Biochemist: This site poses a mixed problem. A strand edge has backbone groups free to pair, greasy side chains sit beside it, and a flexible loop and several charged residues surround them. A binder must cover the grease without leaving polar groups unsatisfied. The target is the acetolactate synthase small subunit from bacteria, possibly one domain of it, and the binder is a 63-residue miniprotein.
Target sequence: MRHVLVALVQDEPGMLARMGNLFARRGYNVESFTAGASELPGVTRITIVVEGSSTALDQIAKQFRKLVGSVKVADVTADTNQLAHEMLLVKVGVSAKTRQEVVNLADLFKARIVDVSTTTLMLEATGEPDKLDKLLDVLRPFGIKEQARTGAVFMSRGPKVLNQRQIVASDRKYLAE
Starting binder: MSARQANFALADALADADLRGERDYVLAYRRYGPNDAVFLLFLPDGSWILRRFKDGRVTRRER

A model of the two together, with the target as the first chain:
């Protein structure tokens, strides 16, 4: 079963290494891990997708909450109001005979052609994981030479935000919250 | 490659990124199968580093 954690952590020396050590010492099946700057200065947003039991996820969440710089750790697995989005770069083999068919498939999936050579096309696509999976499935007969996916970033639809403390401190909460 | 072996590869990549000391990076790790994973590090100057972990081998590519 797939589980999703979203975390906000202070961006300080040693933070990434300490997170890596948590995974290395435990046999969690980590499908993806993404990290980058958040809207909060000095705070990194992290999305982790783990395949396994809810017990494995609970252990990861507990370890992340124990990190000194931990700001927020949320299990969003059951949240049906989440948008999952990732980016894919894929290099596809082409010939003079197959190039147009790959171009047509790129257009169908709203993928951008970002590089062209005599034997390859490079496509960039974004979207939900299922869309990108289907794009790769239809591209497979042409020969996938190289691919890179970021893993999904998860974020709630609508007005809900992950770090309500920062929102309250800077923007004042609505009375109805 | 077991989940534990993949996690060691992830941990090595995270430690390397940590030692670089960059603040405005984007990093992404994705496992494609039991013996195939990719780690990407996008740096503030627009360059990136890709590591491929496949069948016990690690290859590295930079731009």
């Amino acid at each position: 079963m797939r589980h999703v954690l979203v975390a906000l952590v202070q961006d300080e020396p040693g933070m990434l290494a300490r997170m890596g050590n948590l995974f290395a010492r435990r046999g969690y099946n980590v499908e993806s891990f993404t990290a980058g700057a958040s809207e909060l200065p000095g705070v990194t947003r992290i999305t982790i997708v783990v395949e396994g039991s809810s017990t494995a996820l609970d252990q990861i969440a507990k370890q992340f909450r124990k990190l000194v710089g931990s700001v927020k750790v949320a299990d969003v697995t059951a949240d049906t109001n989440q948008l999952a989005h990732e980016m894919l770069l894929v290099k596809v083999g082409v010939s003079a005979k197959t190039r147009q068919e790959v171009v047509n498939l790129a257009d169908l999936f709203k993928a951008r052609i970002v590089d062209v050579s005599t034997t390859t096309l490079m496509l960039e696509a974004t979207g939900e994981p299922d869309k990108l999976d289907k794009l790769l499935d239809v591209l497979r007969p042409f020969g996938i030479k190289e691919q890179a996916r970021t893993g999904a970033v998860f974020m709630s639809r609508g007005p809900k935000v992950l770090n309500q403390r920062q929102i309250v401190a800077s923007d004042r909460k609505y009375l109805a919250e | 490659m077991s989940a534990r072996q993949a996690n060691f590869a992830l941990a090595d990549a995270l430690a390397d990124a940590d030692l670089r000391g960059e603040r405005d990076y984007v990093l992404a790790y994705r496992r494609y199968g039991p013996n195939d994973a990719v780690f990407l590090l996008f740096l503030p100057d627009g360059s990136w580093i890709l590591r491929r972990f496949k069948d016990g081998r690690v290859t590295r590519r930079e731009r």

Structural biologist: Everything I say about shape or binding is a computer prediction, scored from a modelled interface; nothing here has been measured. In the starting model, the binder's first helix lies along target residues Gly14 to Arg26, and its first strand pairs with the target strand around Glu31 to Ala35. That is our first working design.

Biochemist: Would p.Arg4Glu + p.Leu14His + p.Leu50Val make the binder better?

Structural biologist: Probably not; it is predicted to be much worse. On the binder's helix, Arg4 hydrogen-bonds to the backbone of target Arg25, and Leu14 packs against target Leu16 and Phe33. Glu4 and His14 make no lasting contact, and Val50 loses a faint touch on Ala148. The binder also shifts, pulling Asn7 off Phe23. Putting polar His where grease was buried probably hurts, but the three substitutions can't be separated. The working design stays.

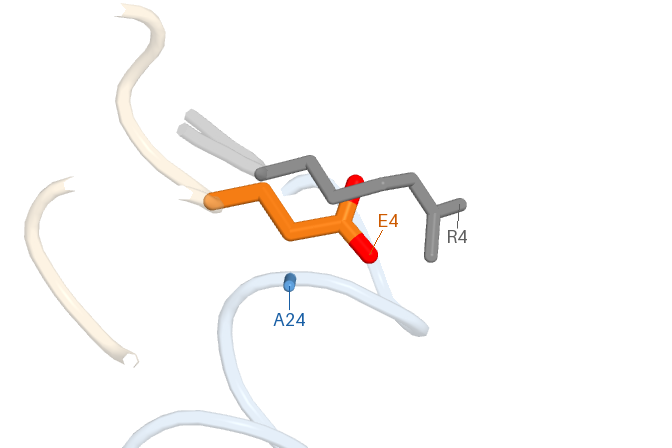
p.Arg4Glu near target Ala24, with the old binder laid onto the new pose: old side chain gray, new one orange, target blue. The close-ups each come from a single predicted structure, whose polar contacts are dashed; the discussion ignores those that don't recur across predictions.

Biochemist: How would you characterise the binding outcome of p.Asp18Val + p.Ala28Thr + p.Arg31His?

Structural biologist: Strongly impaired binding, by prediction. Asp18, on the helix, hydrogen-bonds to the backbone of target Gly14 and packs on Gly14, Leu16 and Ala17; Val18 only grazes Leu16. On the first strand, Thr28 gains hydrogen bonds to Thr34 and to the backbone of Phe33 and Gly151, while His31 keeps Arg31's contacts with Asn29 and Glu31. The losses centre on position 18, where Val can't hydrogen-bond through its side chain, so I suspect that one, without proof. We keep the working design.

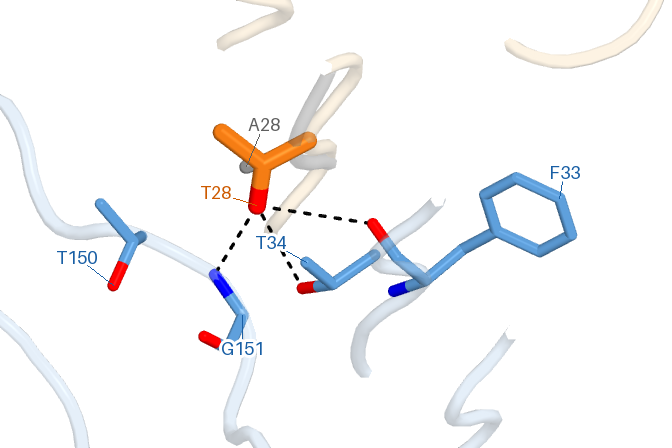
p.Ala28Thr beside target Phe33, Thr34, Thr150 and Gly151.

Biochemist: True or false: p.Tyr25Asn would boost the binder's affinity for the target?

Structural biologist: False; predicted affinity goes down. Tyr25 sits in the loop between helix and strand and packs on target Leu16. Asn25 merely brushes Ala35 and Gly36. This is a single substitution, so the drop belongs to it, and a likely reason is that small, polar Asn covers Leu16 poorly. It isn't carried forward.

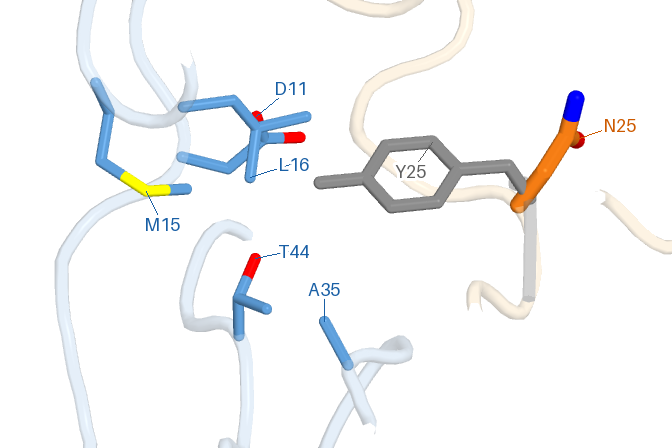
p.Tyr25Asn, with target Asp11, Met15, Leu16, Ala35 and Thr44.

Biochemist: Where does the p.Leu10Tyr + p.Tyr25Lys + p.Tyr32Gln variant stand relative to the working design?

Structural biologist: Far behind it, in predicted binding. Leu10 packs on target Phe23 from the helix, Tyr25 covers Leu16, and Tyr32, on the strand, packs on Arg149 and hydrogen-bonds to its backbone. The model gives no trustworthy placement for the variant, so there are no new contacts to read. Three contact residues change at once, two of them from aromatic to polar, and no one substitution can take the blame. The working design is unchanged.

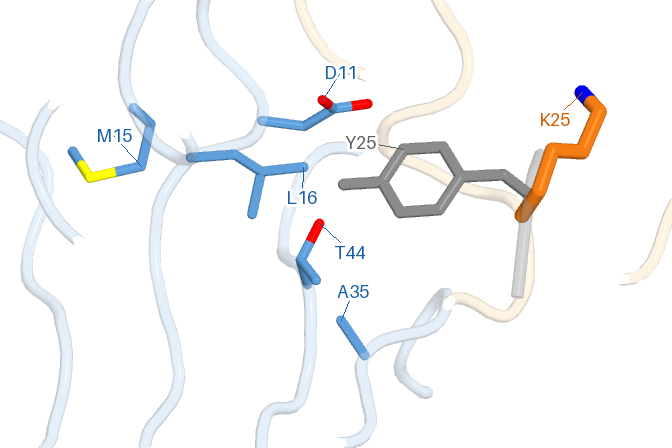
p.Tyr25Lys, with target Asp11, Met15, Leu16, Ala35 and Thr44.

Biochemist: If p.Val26Leu + p.Leu27Gln were the only difference from the working design, would binding remain the same?

Structural biologist: No, it would be expected to decrease sharply. Leu27, on the first strand, packs on target Leu16, Phe33 and Ala35. Gln27 keeps the backbone pairing with Ala35 but loses all that packing. Leu26 still only skims the target, at Ala35 and Gly36. The likely cause is a polar side chain in a greasy pocket, though the two substitutions came together. We don't adopt them.

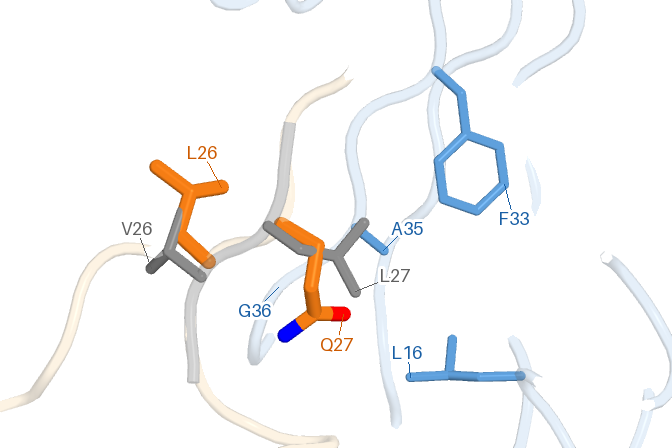
p.Val26Leu + p.Leu27Gln around target Leu16, Phe33, Ala35 and Gly36.

Biochemist: Would p.Asp18Glu + p.Tyr25Asn be a gain or a loss for binding to the target?

Structural biologist: A loss, and a large one in the prediction. Asn25 again gives up Tyr25's packing on Leu16. Glu18 still hydrogen-bonds to the target backbone, at Gly14, Leu16 and Ala17, but no longer packs on Ala17. The fall looks steeper than for p.Tyr25Asn alone, which hints that the longer acid fits less well, yet its contacts hardly show why. The working design stands.

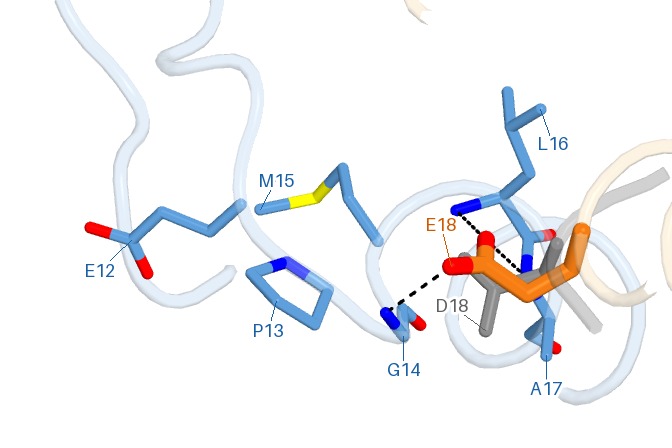
p.Asp18Glu, with target Glu12, Pro13, Gly14, Met15, Leu16 and Ala17.

Biochemist: Would p.Val38Leu make the binder better?

Structural biologist: Probably not; predicted binding looks unchanged. Val38, on the second strand, lightly touches target Gln147 and Ala148. Leu38 packs more firmly on Ala148, but one greasy residue replaces another at the margin, which may be why little changes. We leave Val38 in place.

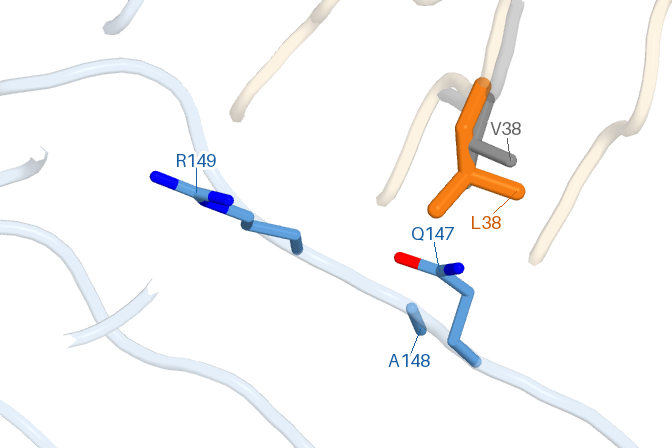
p.Val38Leu next to target Gln147, Ala148 and Arg149.

Biochemist: And how would you characterise the outcome of p.Phe8His?

Structural biologist: Unchanged binding, as modelled. Phe8, on the helix, packs on target Ala24. His8 packs there too and adds a hydrogen bond to Ala24's backbone. Perhaps that bond offsets the loss of a greasier ring. Phe8 stays.

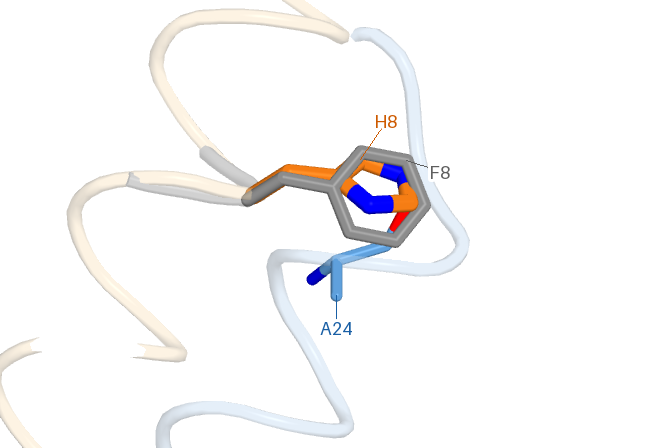
p.Phe8His against target Ala24.

Biochemist: True or false: p.Ala6Arg + p.Asp16Glu would boost the binder's affinity for the target?

Structural biologist: True; predicted affinity goes up. Ala6, on the helix, makes no steady contact, whereas Arg6 hydrogen-bonds to target Asn29. Residue 16 touches nothing before or after. Ala3 loses its packing on Asn29. The new polar contact is the plausible source of the gain, but the pair was never split. Both substitutions join the working design.

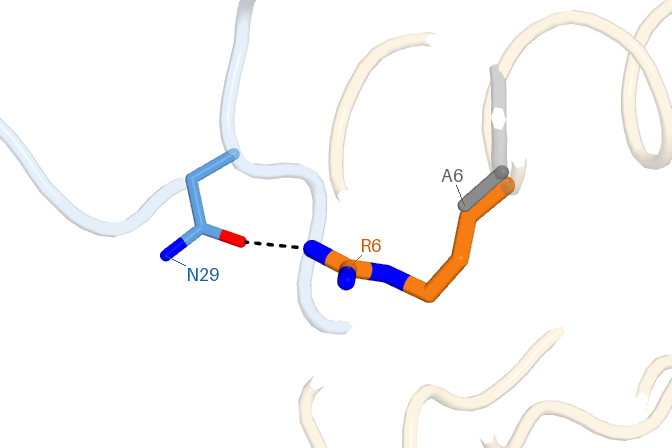
p.Ala6Arg and target Asn29.

Biochemist: Where does p.Ala28Thr, now by itself, stand relative to that new working design?

Structural biologist: Ahead of it, by prediction. Ala28 packs only on target Thr150. Thr28 keeps that, packs on Thr34 and hydrogen-bonds to Thr34 and to the backbone of Gly151. A small hydroxyl side chain seems to suit this polar spot. Binder Leu40 loses its packing on Ala148, evidently an affordable cost. Thr28 is carried forward.

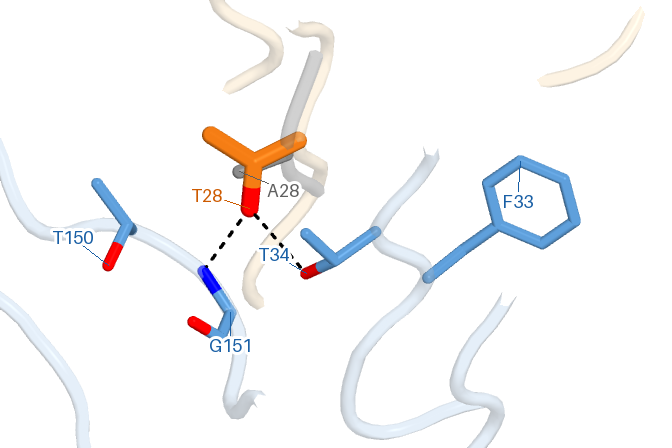
p.Ala28Thr, with target Phe33, Thr34, Thr150 and Gly151.

Biochemist: If p.Tyr32Phe + p.Phe42Met were the only difference from the working design, would binding remain the same?

Structural biologist: No, it would be expected to decrease. Tyr32 packs on target Gln147 and Arg149 and hydrogen-bonds to Arg149's backbone. Phe32 keeps only the packing on Arg149. Residue 42 has no steady contact in either version. Losing the tyrosine hydroxyl is the likelier cause, though the pair was tested together. Neither is kept.

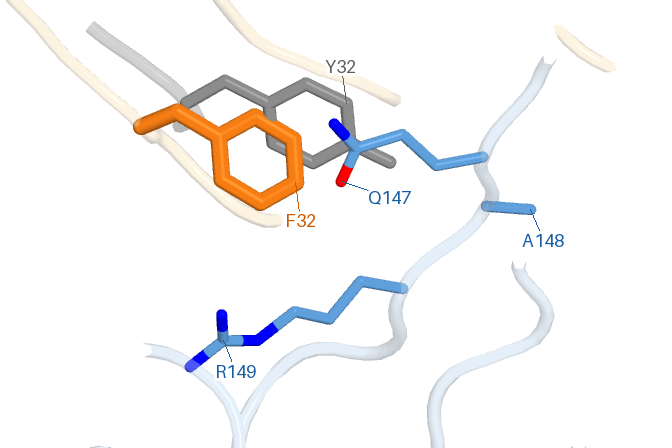
p.Tyr32Phe, with target Gln147, Ala148 and Arg149.

Biochemist: Would p.Asp18Trp + p.Phe42Ser be a gain or a loss?

Structural biologist: A loss, predicted to be large. Asp18 is still bonded to the backbone of Gly14 and packed on Gly14, Leu16 and Ala17. With Trp18 and Ser42, the model can't settle on a placement. A bulky ring probably can't replace a compact acid here, but Ser42 came along too. The working design holds.

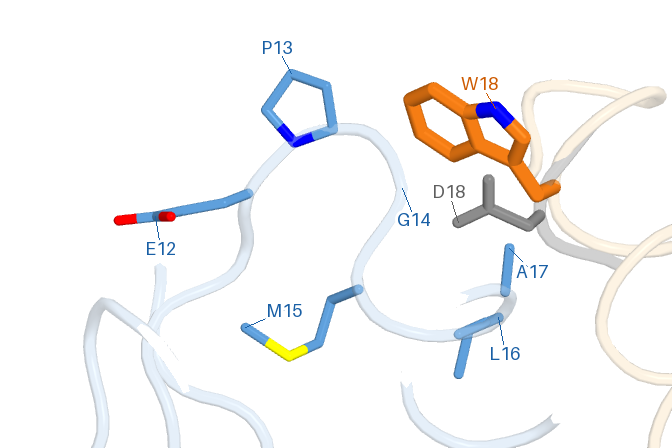
p.Asp18Trp, with target Glu12, Pro13, Gly14, Met15, Leu16 and Ala17.

Biochemist: Would p.Leu10Arg + p.Asp18Phe make the binder better?

Structural biologist: Probably not; it looks much worse in the prediction. Leu10 packs on target Phe23, and Asp18 holds the Gly14 backbone. Again no dependable pose emerges. A charge replaces grease at one position and grease replaces a charge at the other, a likely mismatch at both, with the shares unknown. We move on without them.

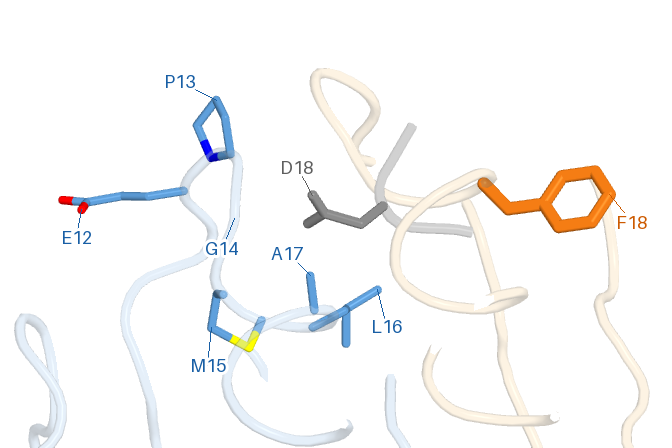
p.Asp18Phe laid onto the earlier design's pose, with target Glu12, Pro13, Gly14, Met15, Leu16 and Ala17.

Biochemist: Characterise p.Arg4Asn + p.Tyr29Gln for me.

Structural biologist: Strongly impaired binding, as predicted. Arg4 hydrogen-bonds to the backbone of target Arg25 and packs on Arg26; the shorter Asn4 barely reaches Arg26 and Gly27. On the strand, Tyr29 packs on Val30 and Ser32. Gln29 keeps the backbone pairing with Phe33 but not that packing. Losing an aromatic surface probably matters, but both positions lose contacts, so the blame is shared. The working design remains.

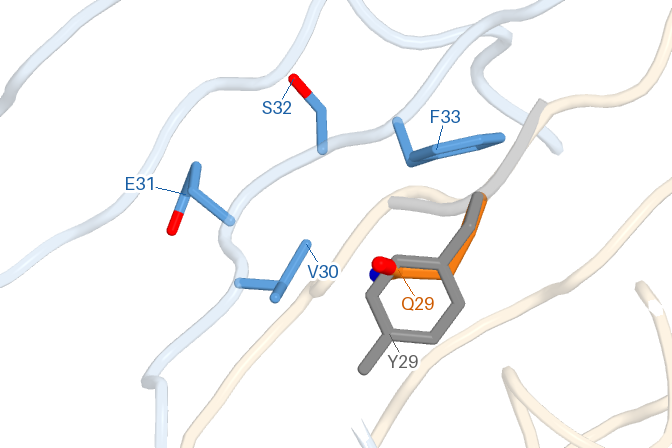
p.Tyr29Gln along target Val30, Glu31, Ser32 and Phe33.

Biochemist: True or false: p.Thr28Val would boost the binder's affinity?

Structural biologist: False; predicted affinity falls a long way. Val28 still packs on target Thr150 but loses the hydrogen bonds to Thr34 and the Gly151 backbone. Nearby, Arg30 gives up contacts with Glu31 and Glu86. Val is about the size of Thr, so the missing hydroxyl is the natural suspect. Ala28 lacked it too, however, at a smaller apparent cost, so that may not be the whole story. Thr28 stays.

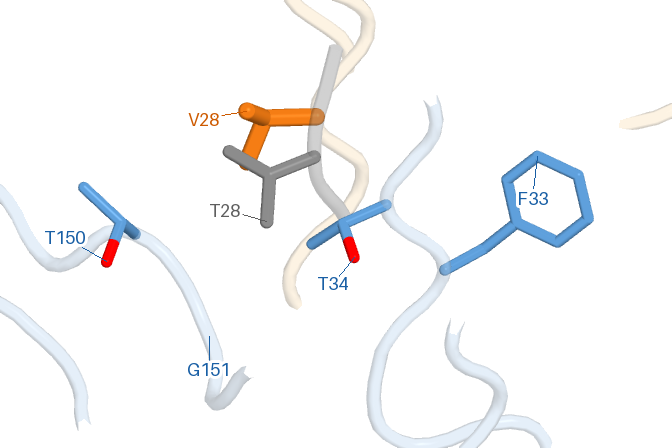
p.Thr28Val, with target Phe33, Thr34, Thr150 and Gly151.

Biochemist: Where does the p.Ala3Ser + p.Arg31Lys + p.Val58Thr variant stand?

Structural biologist: Ahead of the working design, by prediction. The contacts don't explain why. Lys31 keeps Arg31's hydrogen bond to target Asn29 and its salt bridge and backbone pairing with Glu31. Ser3 swaps packing on Gly27 for light touches on Gly27, Tyr28 and Asn29, and residue 58 touches nothing either way. I can't credit any one of them, but all three are carried forward.

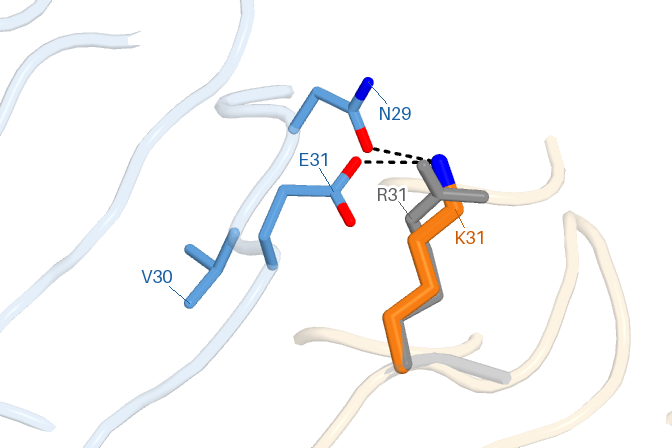
p.Arg31Lys, with target Asn29, Val30 and Glu31.

Biochemist: If p.Ser3Gly + p.Arg4Asp + p.Arg6Gln were the only difference from this design, would binding remain the same?

Structural biologist: No, it would be expected to decrease. Asp4 loses Arg4's hydrogen bond to the Arg25 backbone, Gln6 loses Arg6's bond to Asn29, and Gly3 drops its light touches. Asp4 also puts an acid where a long basic side chain had reached the target. That is a reasonable explanation, though the three changes are entangled. None is adopted.

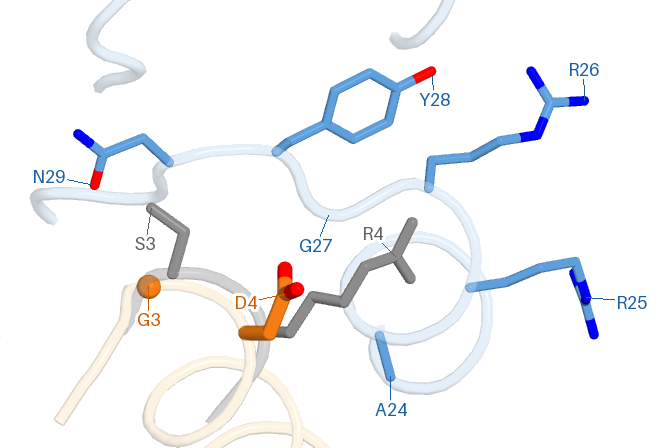
p.Ser3Gly + p.Arg4Asp near target Ala24, Arg25, Arg26, Gly27, Tyr28 and Asn29.

Biochemist: Would p.Asp18Glu + p.Glu22Gln + p.Arg30Ile be a gain or a loss?

Structural biologist: A loss, and a large one as modelled. Arg30, on the strand, forms a salt bridge with target Glu86 and packs on Glu86, Arg149, Thr150 and Gly151; Ile30 packs only on Arg149. Thr28 loses its hydrogen bonds next door. Glu18 keeps its backbone bonds but not the packing on Ala17, and Gln22 loses a faint touch on Asp11. Losing the charge pair with Glu86 probably contributes, but the shares can't be divided. The working design is retained.

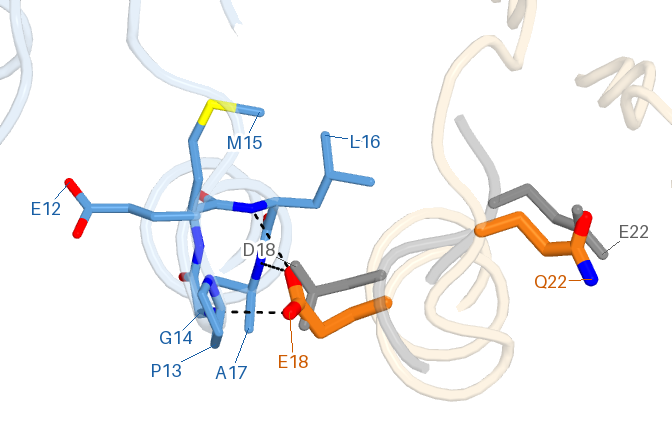
p.Asp18Glu + p.Glu22Gln, with target Glu12, Pro13, Gly14, Met15, Leu16 and Ala17.

Biochemist: So which design comes out on top?

Structural biologist: The one carrying p.Ala3Ser, p.Ala6Arg, p.Asp16Glu, p.Ala28Thr, p.Arg31Lys and p.Val58Thr. It is predicted to bind far better than the starting binder, through a confidently modelled interface.
Final binder: MSSRQRNFALADALAEADLRGERDYVLTYRKYGPNDAVFLLFLPDGSWILRRFKDGRTTRRER

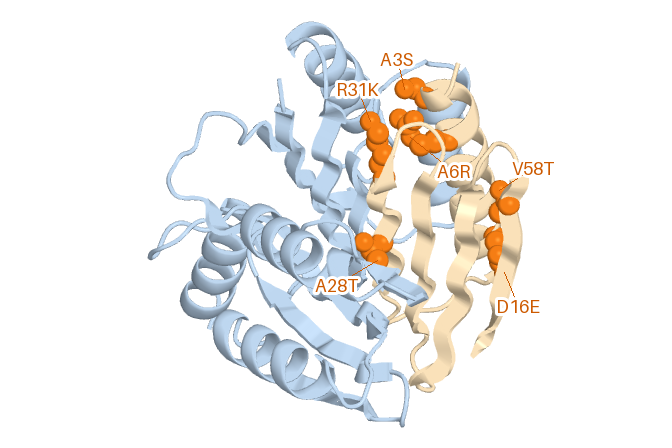
The whole final complex, target pale blue and binder pale orange, with side chains that differ from the start shown as orange spheres.

Biochemist: What does this target want from a binder, then?

Structural biologist: The predictions favor greasy or aromatic cover over target Leu16, Phe23 and Phe33. Tyr25 has the clearest support, since Asn alone weakens the prediction there. Leu10, Leu14, Leu27 and Tyr29 fit the same pattern, but their replacements were tested only in combinations. Backbone pairing doesn't seem to be enough: Gln27 and Gln29 both keep it in variants that fare badly.

Position 28 favors Thr, with its small hydroxyl side chain, over both Ala and Val, each compared singly. Position 18 seems to want the compact acid Asp: every variant with Val, Trp, Phe or Glu there does much worse, always with other changes present. At position 32, Tyr looks preferable to Phe or Gln, with the same caveat.

Among the basic residues, Arg4 reaches the Arg25 backbone, Arg6 reaches Asn29 and Arg30 pairs with Glu86. Keeping them is favored, though none was tested alone. Lys is acceptable at 31. Positions 8 and 38 look tolerant, at least to His and Leu respectively.

What to avoid, then, is polar side chains against the greasy patch, bulk or grease in place of Asp18, and loss of the basic residues that reach the loop and Glu86.